Substitutions in a nanobody directed at a GIY-YIG domain-containing protein

The target is a GIY-YIG domain-containing protein, or possibly one domain of it.

Target sequence: MFFCYIARCSDESLYVGSCADLRLREVRHNAGAGALYTKYRRPVRIVYSESFASRKDAVKREMQIKKWRREKKENLIKFGHPNGEINF

Starting nanobody, numbered sequentially along the chain: QVQLQESGGGLVQPGGSLRLSCAASGFDIEDDIMSWVRQAPGEGREWVSSIGLGSYEKYYADSVKGRFTIARDNVKNTLYLLMDSLKSDDTAVYYCARRDPSTGRYASWGQGTQVTVSS

Predicted structure:
């Protein structure tokens, strides 16, 4: 099981990543061993995730979400959909 | 099996308060995005509030901001909606719902609890 995630940093910026273990990845970010971007923007909290059967699919989703403007990322966090719709 | 059971609804006068509960089983409530959704008679489902991973971020529909508070108790595995200053427009069946992280759908939800606000 693999994940694509969005983390909120201390400066309210958003970081998009992928991993196999969300809790371990959050700990590594907060220990300064995660990414250069998050190292000086701690604490970092994972606020959104999607699960995938393969690492390849999680990475593909990560690259897709990284390209989105801030509003779409925030809608994804808030509603689970980039356009602000709730999928029932 | 994922199960959600809402409770705490009832009949109240305008300006009154209620606390809704949603008991969850089959998953840890802290690991998922949880929401309250309501449906008034003859209307579609309306999103009310969400609480994000880690309970850090709470979101509200404009119609309920300042009156409703979402919370969860990870020890009791229970989601809450604290409703104050209730209005007749808040009359609806209230559902709690879990966002499935693999599909992004709110496919797991309970039977609902009726809230009726009338003078």

All structures and shifts in binding described here come from computation, not from experiment.

The first variant carries G54→F in the binder's CDR2, where glycine makes no lasting contact with the target. Predicted affinity increases, and this variant becomes the parent sequence, the basis for further substitutions and comparisons. The new ring lies against target R23, while binder Y56 gains target I46 and binder Y59 loses target I77. An aromatic ring can cover both the aliphatic stem and the charged tip of an arginine, which may explain the gain.

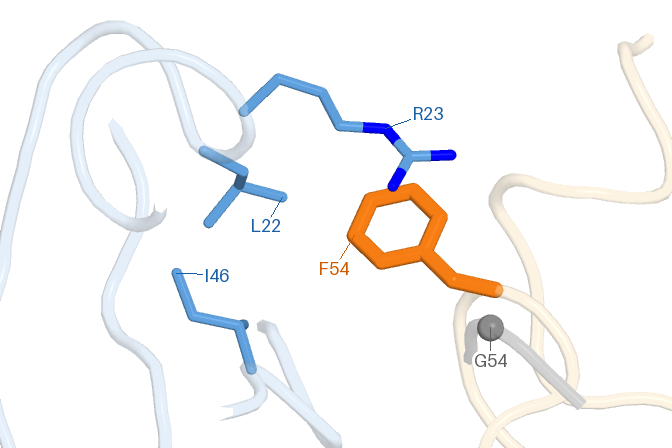
G54→F beside target L22, R23 and I46, with the old side chain in gray, the new one in orange and target residues in blue. The close-ups each come from a single predicted structure, whose polar contacts are dashed; a bond that most other predictions lack is treated as absent in the text.

The next variant combines Y56→G and P101→R. Binder Y56 hydrogen-bonds to target E26 and rests against E26, R45, I46 and V47; P101, in CDR3, shares a backbone hydrogen bond with target S51. Predicted affinity falls sharply, so the parent sequence stays. R101 preserves the backbone bond, but G56 has no steady partner, and binder L53 loses target I46 and V47. The lost packing is a plausible cost, although this pair cannot apportion it.

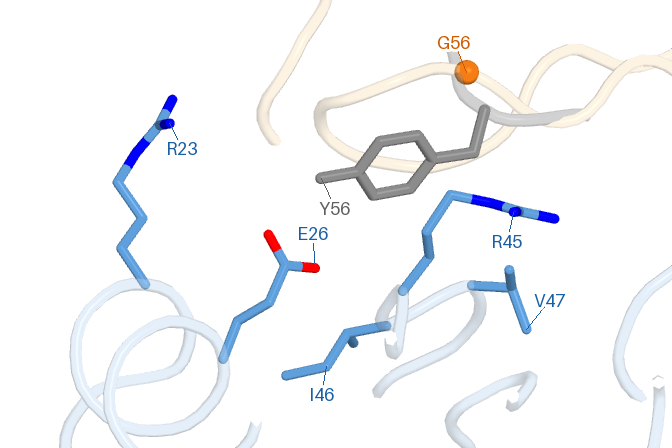
Y56→G with target R23, E26, R45, I46 and V47.

F54→L and R99→G replace the ring on target R23 and a CDR3 arginine that hydrogen-bonds to target Y48 and touches Y48 and G80. The result is a large decrease in predicted affinity, and neither is kept. No reliable bound arrangement emerges, so new contacts cannot be read. Losing the aromatic face, the arginine side chain or both could be responsible.

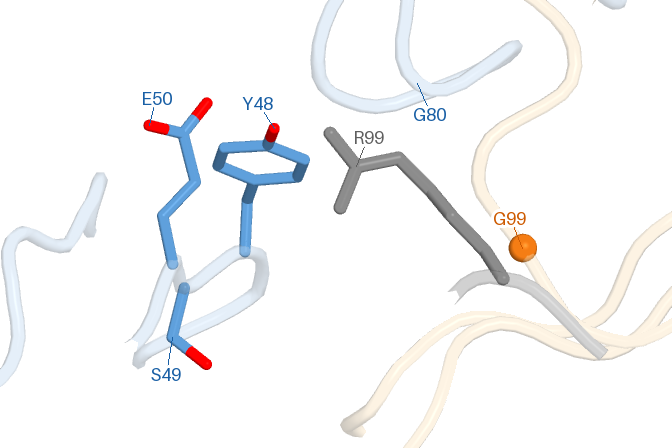
R99→G, overlaid on the parent's pose, with target Y48, S49, E50 and G80.

Two binder tyrosines change in Y59→N and Y106→S. The first lies against target K78, the second against target I86. Predicted affinity decreases, and the parent sequence is retained. N59 still reaches K78, and binder S50 gains a hydrogen bond to its backbone, but S106 makes no stable contact. The hydrogen bonds from binder R99 to target Y48 and from binder S102 to target S51 also disappear. A looser CDR3 may be the cause, though neither substitution is tested alone.

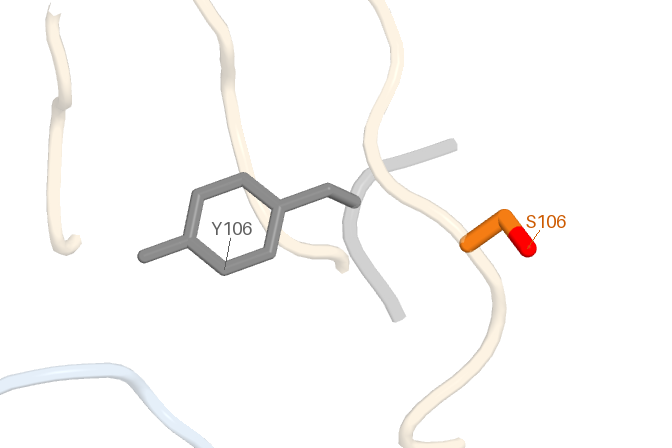
Y106→S, with the parent overlaid on the variant's pose and no target residue near enough to draw.

D32→Y alters a CDR1 residue that has no regular partner on the target. Predicted affinity is essentially unchanged, and the parent sequence remains. The tyrosine finds no partner either. Elsewhere, binder R99 and R105 gain contacts around target K78, F79 and N87, while binder L53 and Y56 give up some at target I46 and V47, shifts that may roughly cancel.

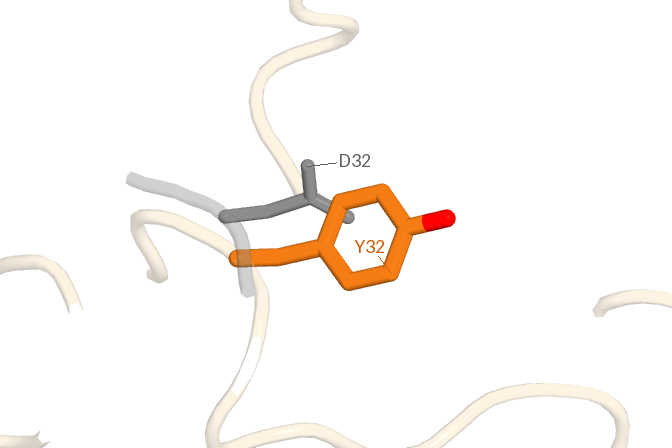
D32→Y, with no target residue close enough to show.

E30→K and F54→V both concern target R23, which forms a salt bridge with binder E30 and supports the F54 ring. Predicted affinity falls steeply, and the variant is discarded. It cannot be placed on the target with confidence. Lysine would bring a positive charge toward the arginine, and valine would cover less of it, so either could contribute.

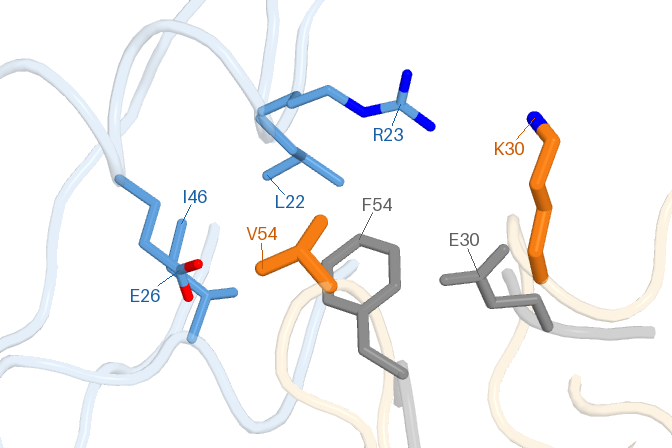
F54→V and E30→K with target L22, R23, E26 and I46.

Y56→S puts a small hydroxyl side chain in place of the tyrosine spanning target E26, R45, I46 and V47. Here predicted affinity falls, and tyrosine stays. Serine holds none of those contacts and binder L53 loses target I46. New salt bridges, from binder D31 to target R23 and binder E57 to target R45, apparently do not make up for the ring in this parent sequence.

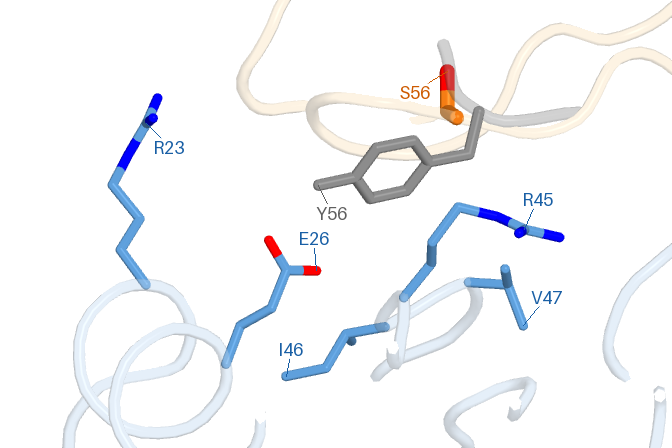
Y56→S with target R23, E26, R45, I46 and V47.

L53→N comes together with E57→Y. Binder L53 sits on the target strand residues I46, V47 and Y48, while E57 touches target V47 and R8 and forms a salt bridge with the latter. There is a large fall in predicted affinity, and the pair is dropped. With no dependable model of the complex, the reason is conjecture: one substitution makes a hydrophobic contact polar, and the other removes a complementary charge.

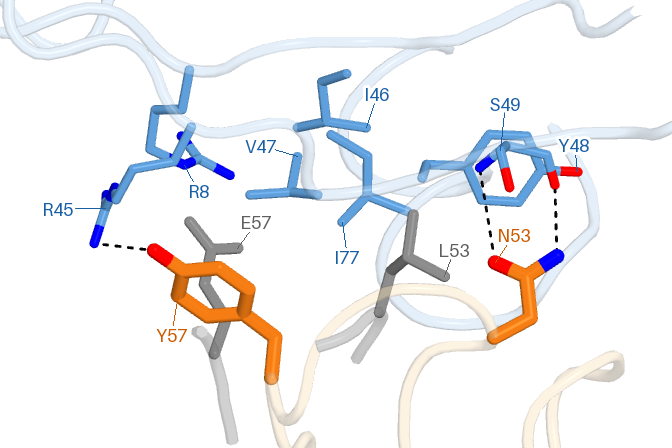
E57→Y and L53→N with target R8, R45, I46, V47, Y48, S49 and I77.

F54→Q and Y59→K replace the binder rings resting on target R23 and K78, respectively. Predicted affinity decreases greatly, leaving the parent sequence in place. The binding geometry is uncertain. Both basic target residues would lose an aromatic neighbor, and K78 could also be repelled by the new lysine.

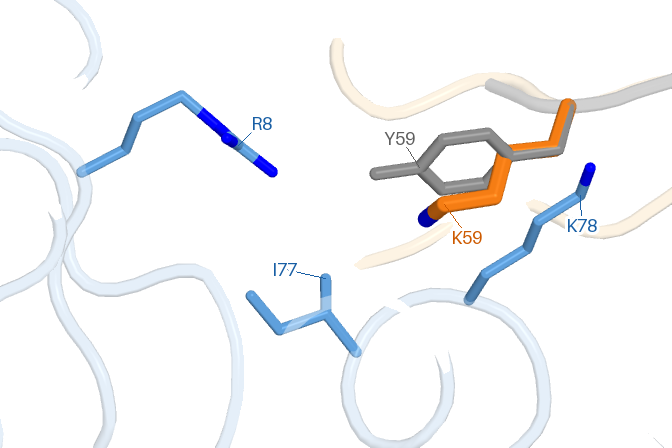
Y59→K, overlaid on the parent's pose, with target R8, I77 and K78.

Y56→E introduces an acid where tyrosine hydrogen-bonds to target E26 and covers the adjacent strand. Predicted affinity falls by a wide margin, and the substitution is not kept. E56 makes no steady contact; binder L53 loses target I46, and binder R99 loses its hydrogen bond to target Y48, although binder S55 and E57 engage target R45. Repulsion from target E26 may be why glutamate fares worse than serine.

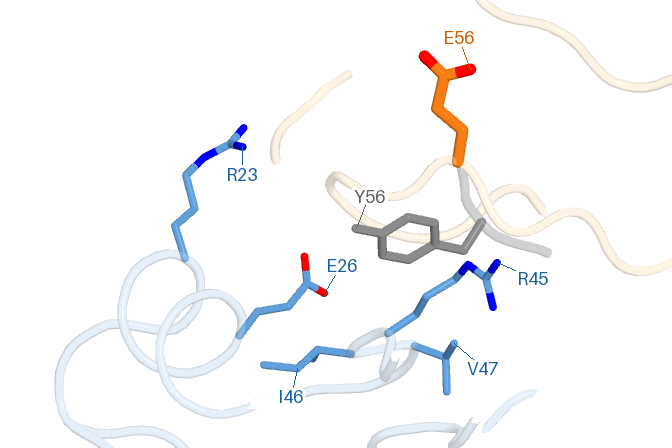
Y56→E with target R23, E26, R45, I46 and V47.

Y56→Q exchanges the same tyrosine, with its hold on target E26 and the strand, for a neutral amide. A decrease in predicted affinity follows, and the parent sequence stands. Glutamine also fails to settle on the target. The salt bridges seen with serine return, but binder W47, L53 and R99 each lose an interaction. That the penalty is milder than with glutamate supports the idea that negative charge carries an extra cost here.

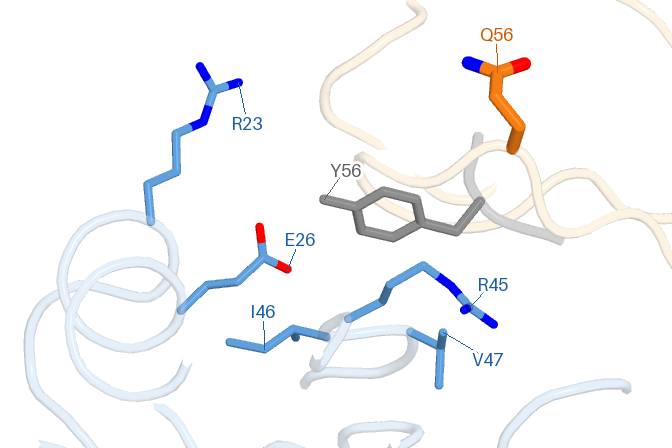
Y56→Q with target R23, E26, R45, I46 and V47.

Y56→G, now alone, removes the side chain lying across target E26, R45, I46 and V47. Predicted affinity decreases, so this variant is set aside. Glycine has no lasting contact, and binder L53 again loses target I46 and V47, which probably outweighs gains at binder D31 and Y59. The fall is smaller than when P101→R accompanies it, suggesting that the arginine adds a penalty of its own.

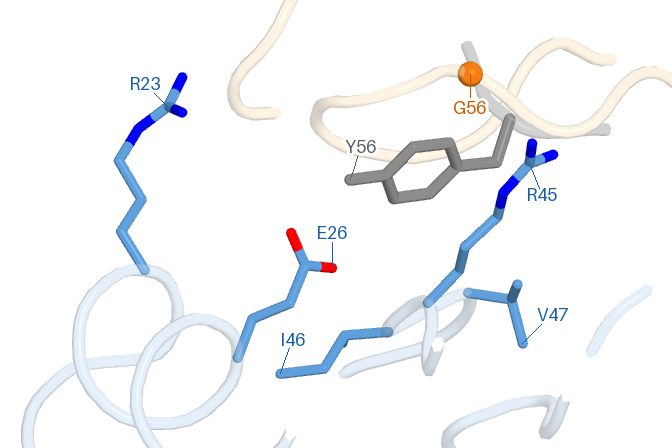
The single substitution Y56→G with target R23, E26, R45, I46 and V47.

D32→Y returns alongside G52→T, at two binder positions without steady target contacts. Predicted affinity rises, and both enter the parent sequence. T52 now rests on target V47, while Y32 remains unengaged. Target I46 passes from binder L53 to F54, binder Y59 regains target I77, and binder K65 comes near the like charge of target K78. Since D32→Y alone changes little, threonine filling space beside V47 is the likelier cause, though the two may cooperate.

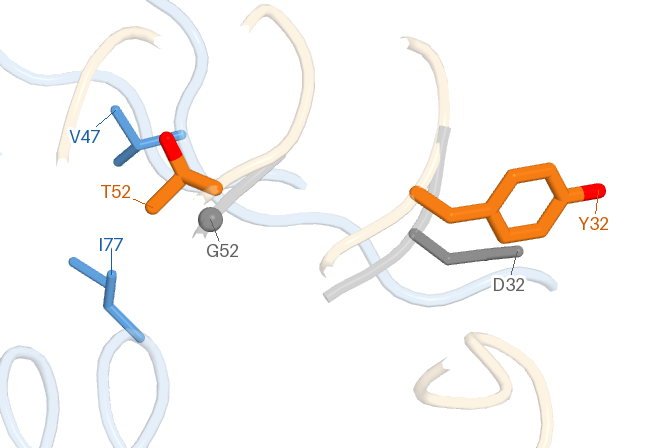
G52→T and D32→Y with target V47 and I77.

T52→I and Y56→G alter that threonine on target V47 and the tyrosine still spanning target E26, R45, I46 and V47. Predicted affinity falls heavily, and the parent sequence is unchanged. The modelling yields no trustworthy placement. Isoleucine may be too bulky for the space or may miss threonine's hydroxyl, but this pair alone cannot separate that from the loss of tyrosine.

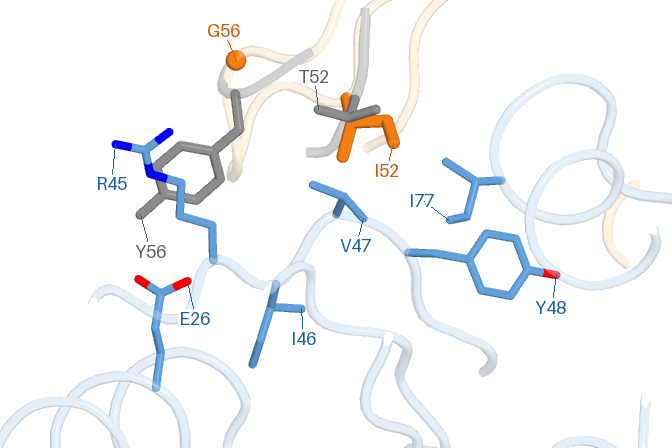
Y56→G and T52→I, overlaid on the parent's pose, with target E26, R45, I46, V47, Y48 and I77.

Y56→G is then made by itself, removing the same tyrosine contacts while T52 stays. Predicted affinity increases, and G56 joins the parent sequence. Glycine still has no steady partner, but binder F54 extends to target L22, binder E57 forms a salt bridge with target R45, and binder R105 hydrogen-bonds to the backbone of target F88. This time binder L53 loses nothing. Perhaps, with T52 supporting CDR2 at target V47, the tyrosine is dispensable and glycine lets the loop settle better. The same substitution thus has opposite effects in two backgrounds, and the comparison also implicates T52→I in the preceding fall.

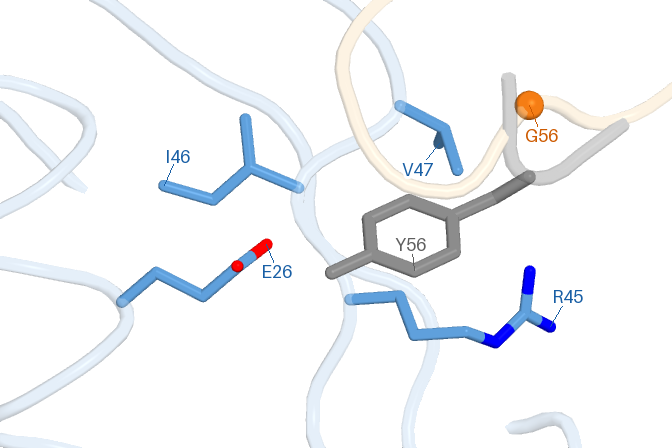
Y56→G with target E26, R45, I46 and V47.

T52→F and F54→E change the binder residue on target V47 and the ring now covering target L22, R23 and I46. Predicted affinity decreases sharply, and neither is adopted. No convincing complex is obtained. Phenylalanine may overcrowd position 52, while glutamate, though opposite in charge to R23, would suit the leucine and isoleucine poorly.

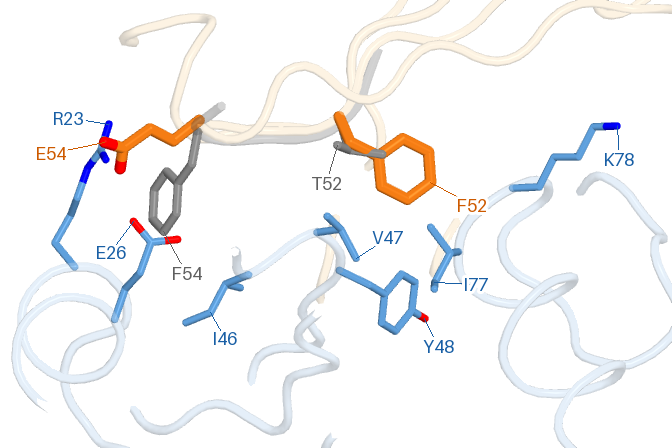
F54→E and T52→F, overlaid on the parent's pose, with target R23, E26, I46, V47, Y48, I77 and K78.

I33→H is paired with A107→D. Binder I33, in CDR1, lies against target Y48, whereas A107, in CDR3, has no consistent contact. Predicted affinity rises, and both are carried forward. H33 only grazes target I77 and K78, and D107 finds no partner. Binder R99 now lies on target Y48, and binder K65 is no longer close to target K78, but hydrogen bonds from binder Y59 to target R8 and from R99 to the target L76 backbone are lost. Relief of repulsion may help, yet the contacts do not clearly explain the gain or assign it to either substitution.

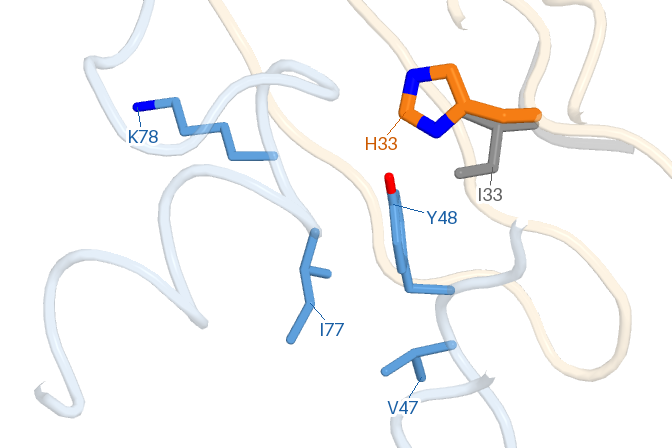
I33→H with target V47, Y48, I77 and K78.

This variant is the best design overall. It carries D32→Y, I33→H, G52→T, G54→F, Y56→G and A107→D, its interface is modelled with confidence, and its predicted affinity is far above that of the starting nanobody.

Final sequence: QVQLQESGGGLVQPGGSLRLSCAASGFDIEDYHMSWVRQAPGEGREWVSSITLFSGEKYYADSVKGRFTIARDNVKNTLYLLMDSLKSDDTAVYYCARRDPSTGRYDSWGQGTQVTVSS

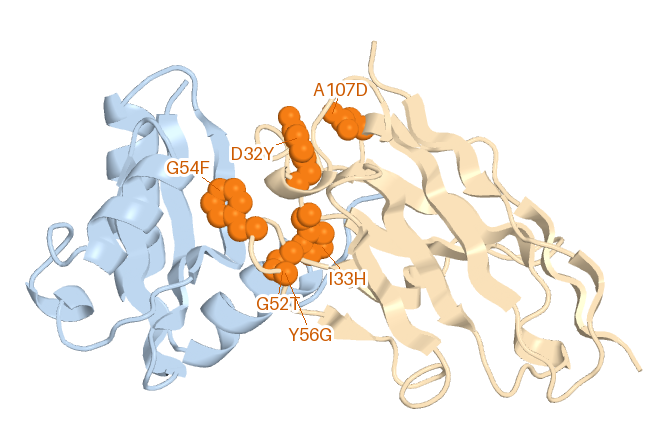
The whole final complex, with the target in pale blue, the binder in pale orange and side chains that differ from the start as orange spheres.

The predictions favor a CDR2 fitted closely to the target strand at I46, V47 and Y48 and the helix at L22 and R23. On the binder, this means a modest side chain such as threonine at 52, a hydrophobic leucine at 53 and an aromatic ring at 54. Position 56 depends on context: tyrosine beats every replacement tried until T52 and Y32 are present, after which glycine is preferred. Acids surround this patch, with binder E30 and D31 pairing with target R23, and binder E57 with target R8 and R45.

The favored design also keeps binder Y59 on target I77 and K78, R99 on target Y48, and the CDR3 backbone at P101 and S102 bonded to target S51. Binder Y106 and the framework residues V37, R45, W47 and W109 cover the target's end around I86 and F88, although these framework positions are never varied.

The predictions argue against an acid at binder position 56 near target E26, and against larger side chains at 52. More tentatively, because the evidence comes from paired substitutions, they disfavor positive charge at binder positions 30, 59 or 101, nonaromatic residues at 54, and the loss of L53, E57, R99 or Y106.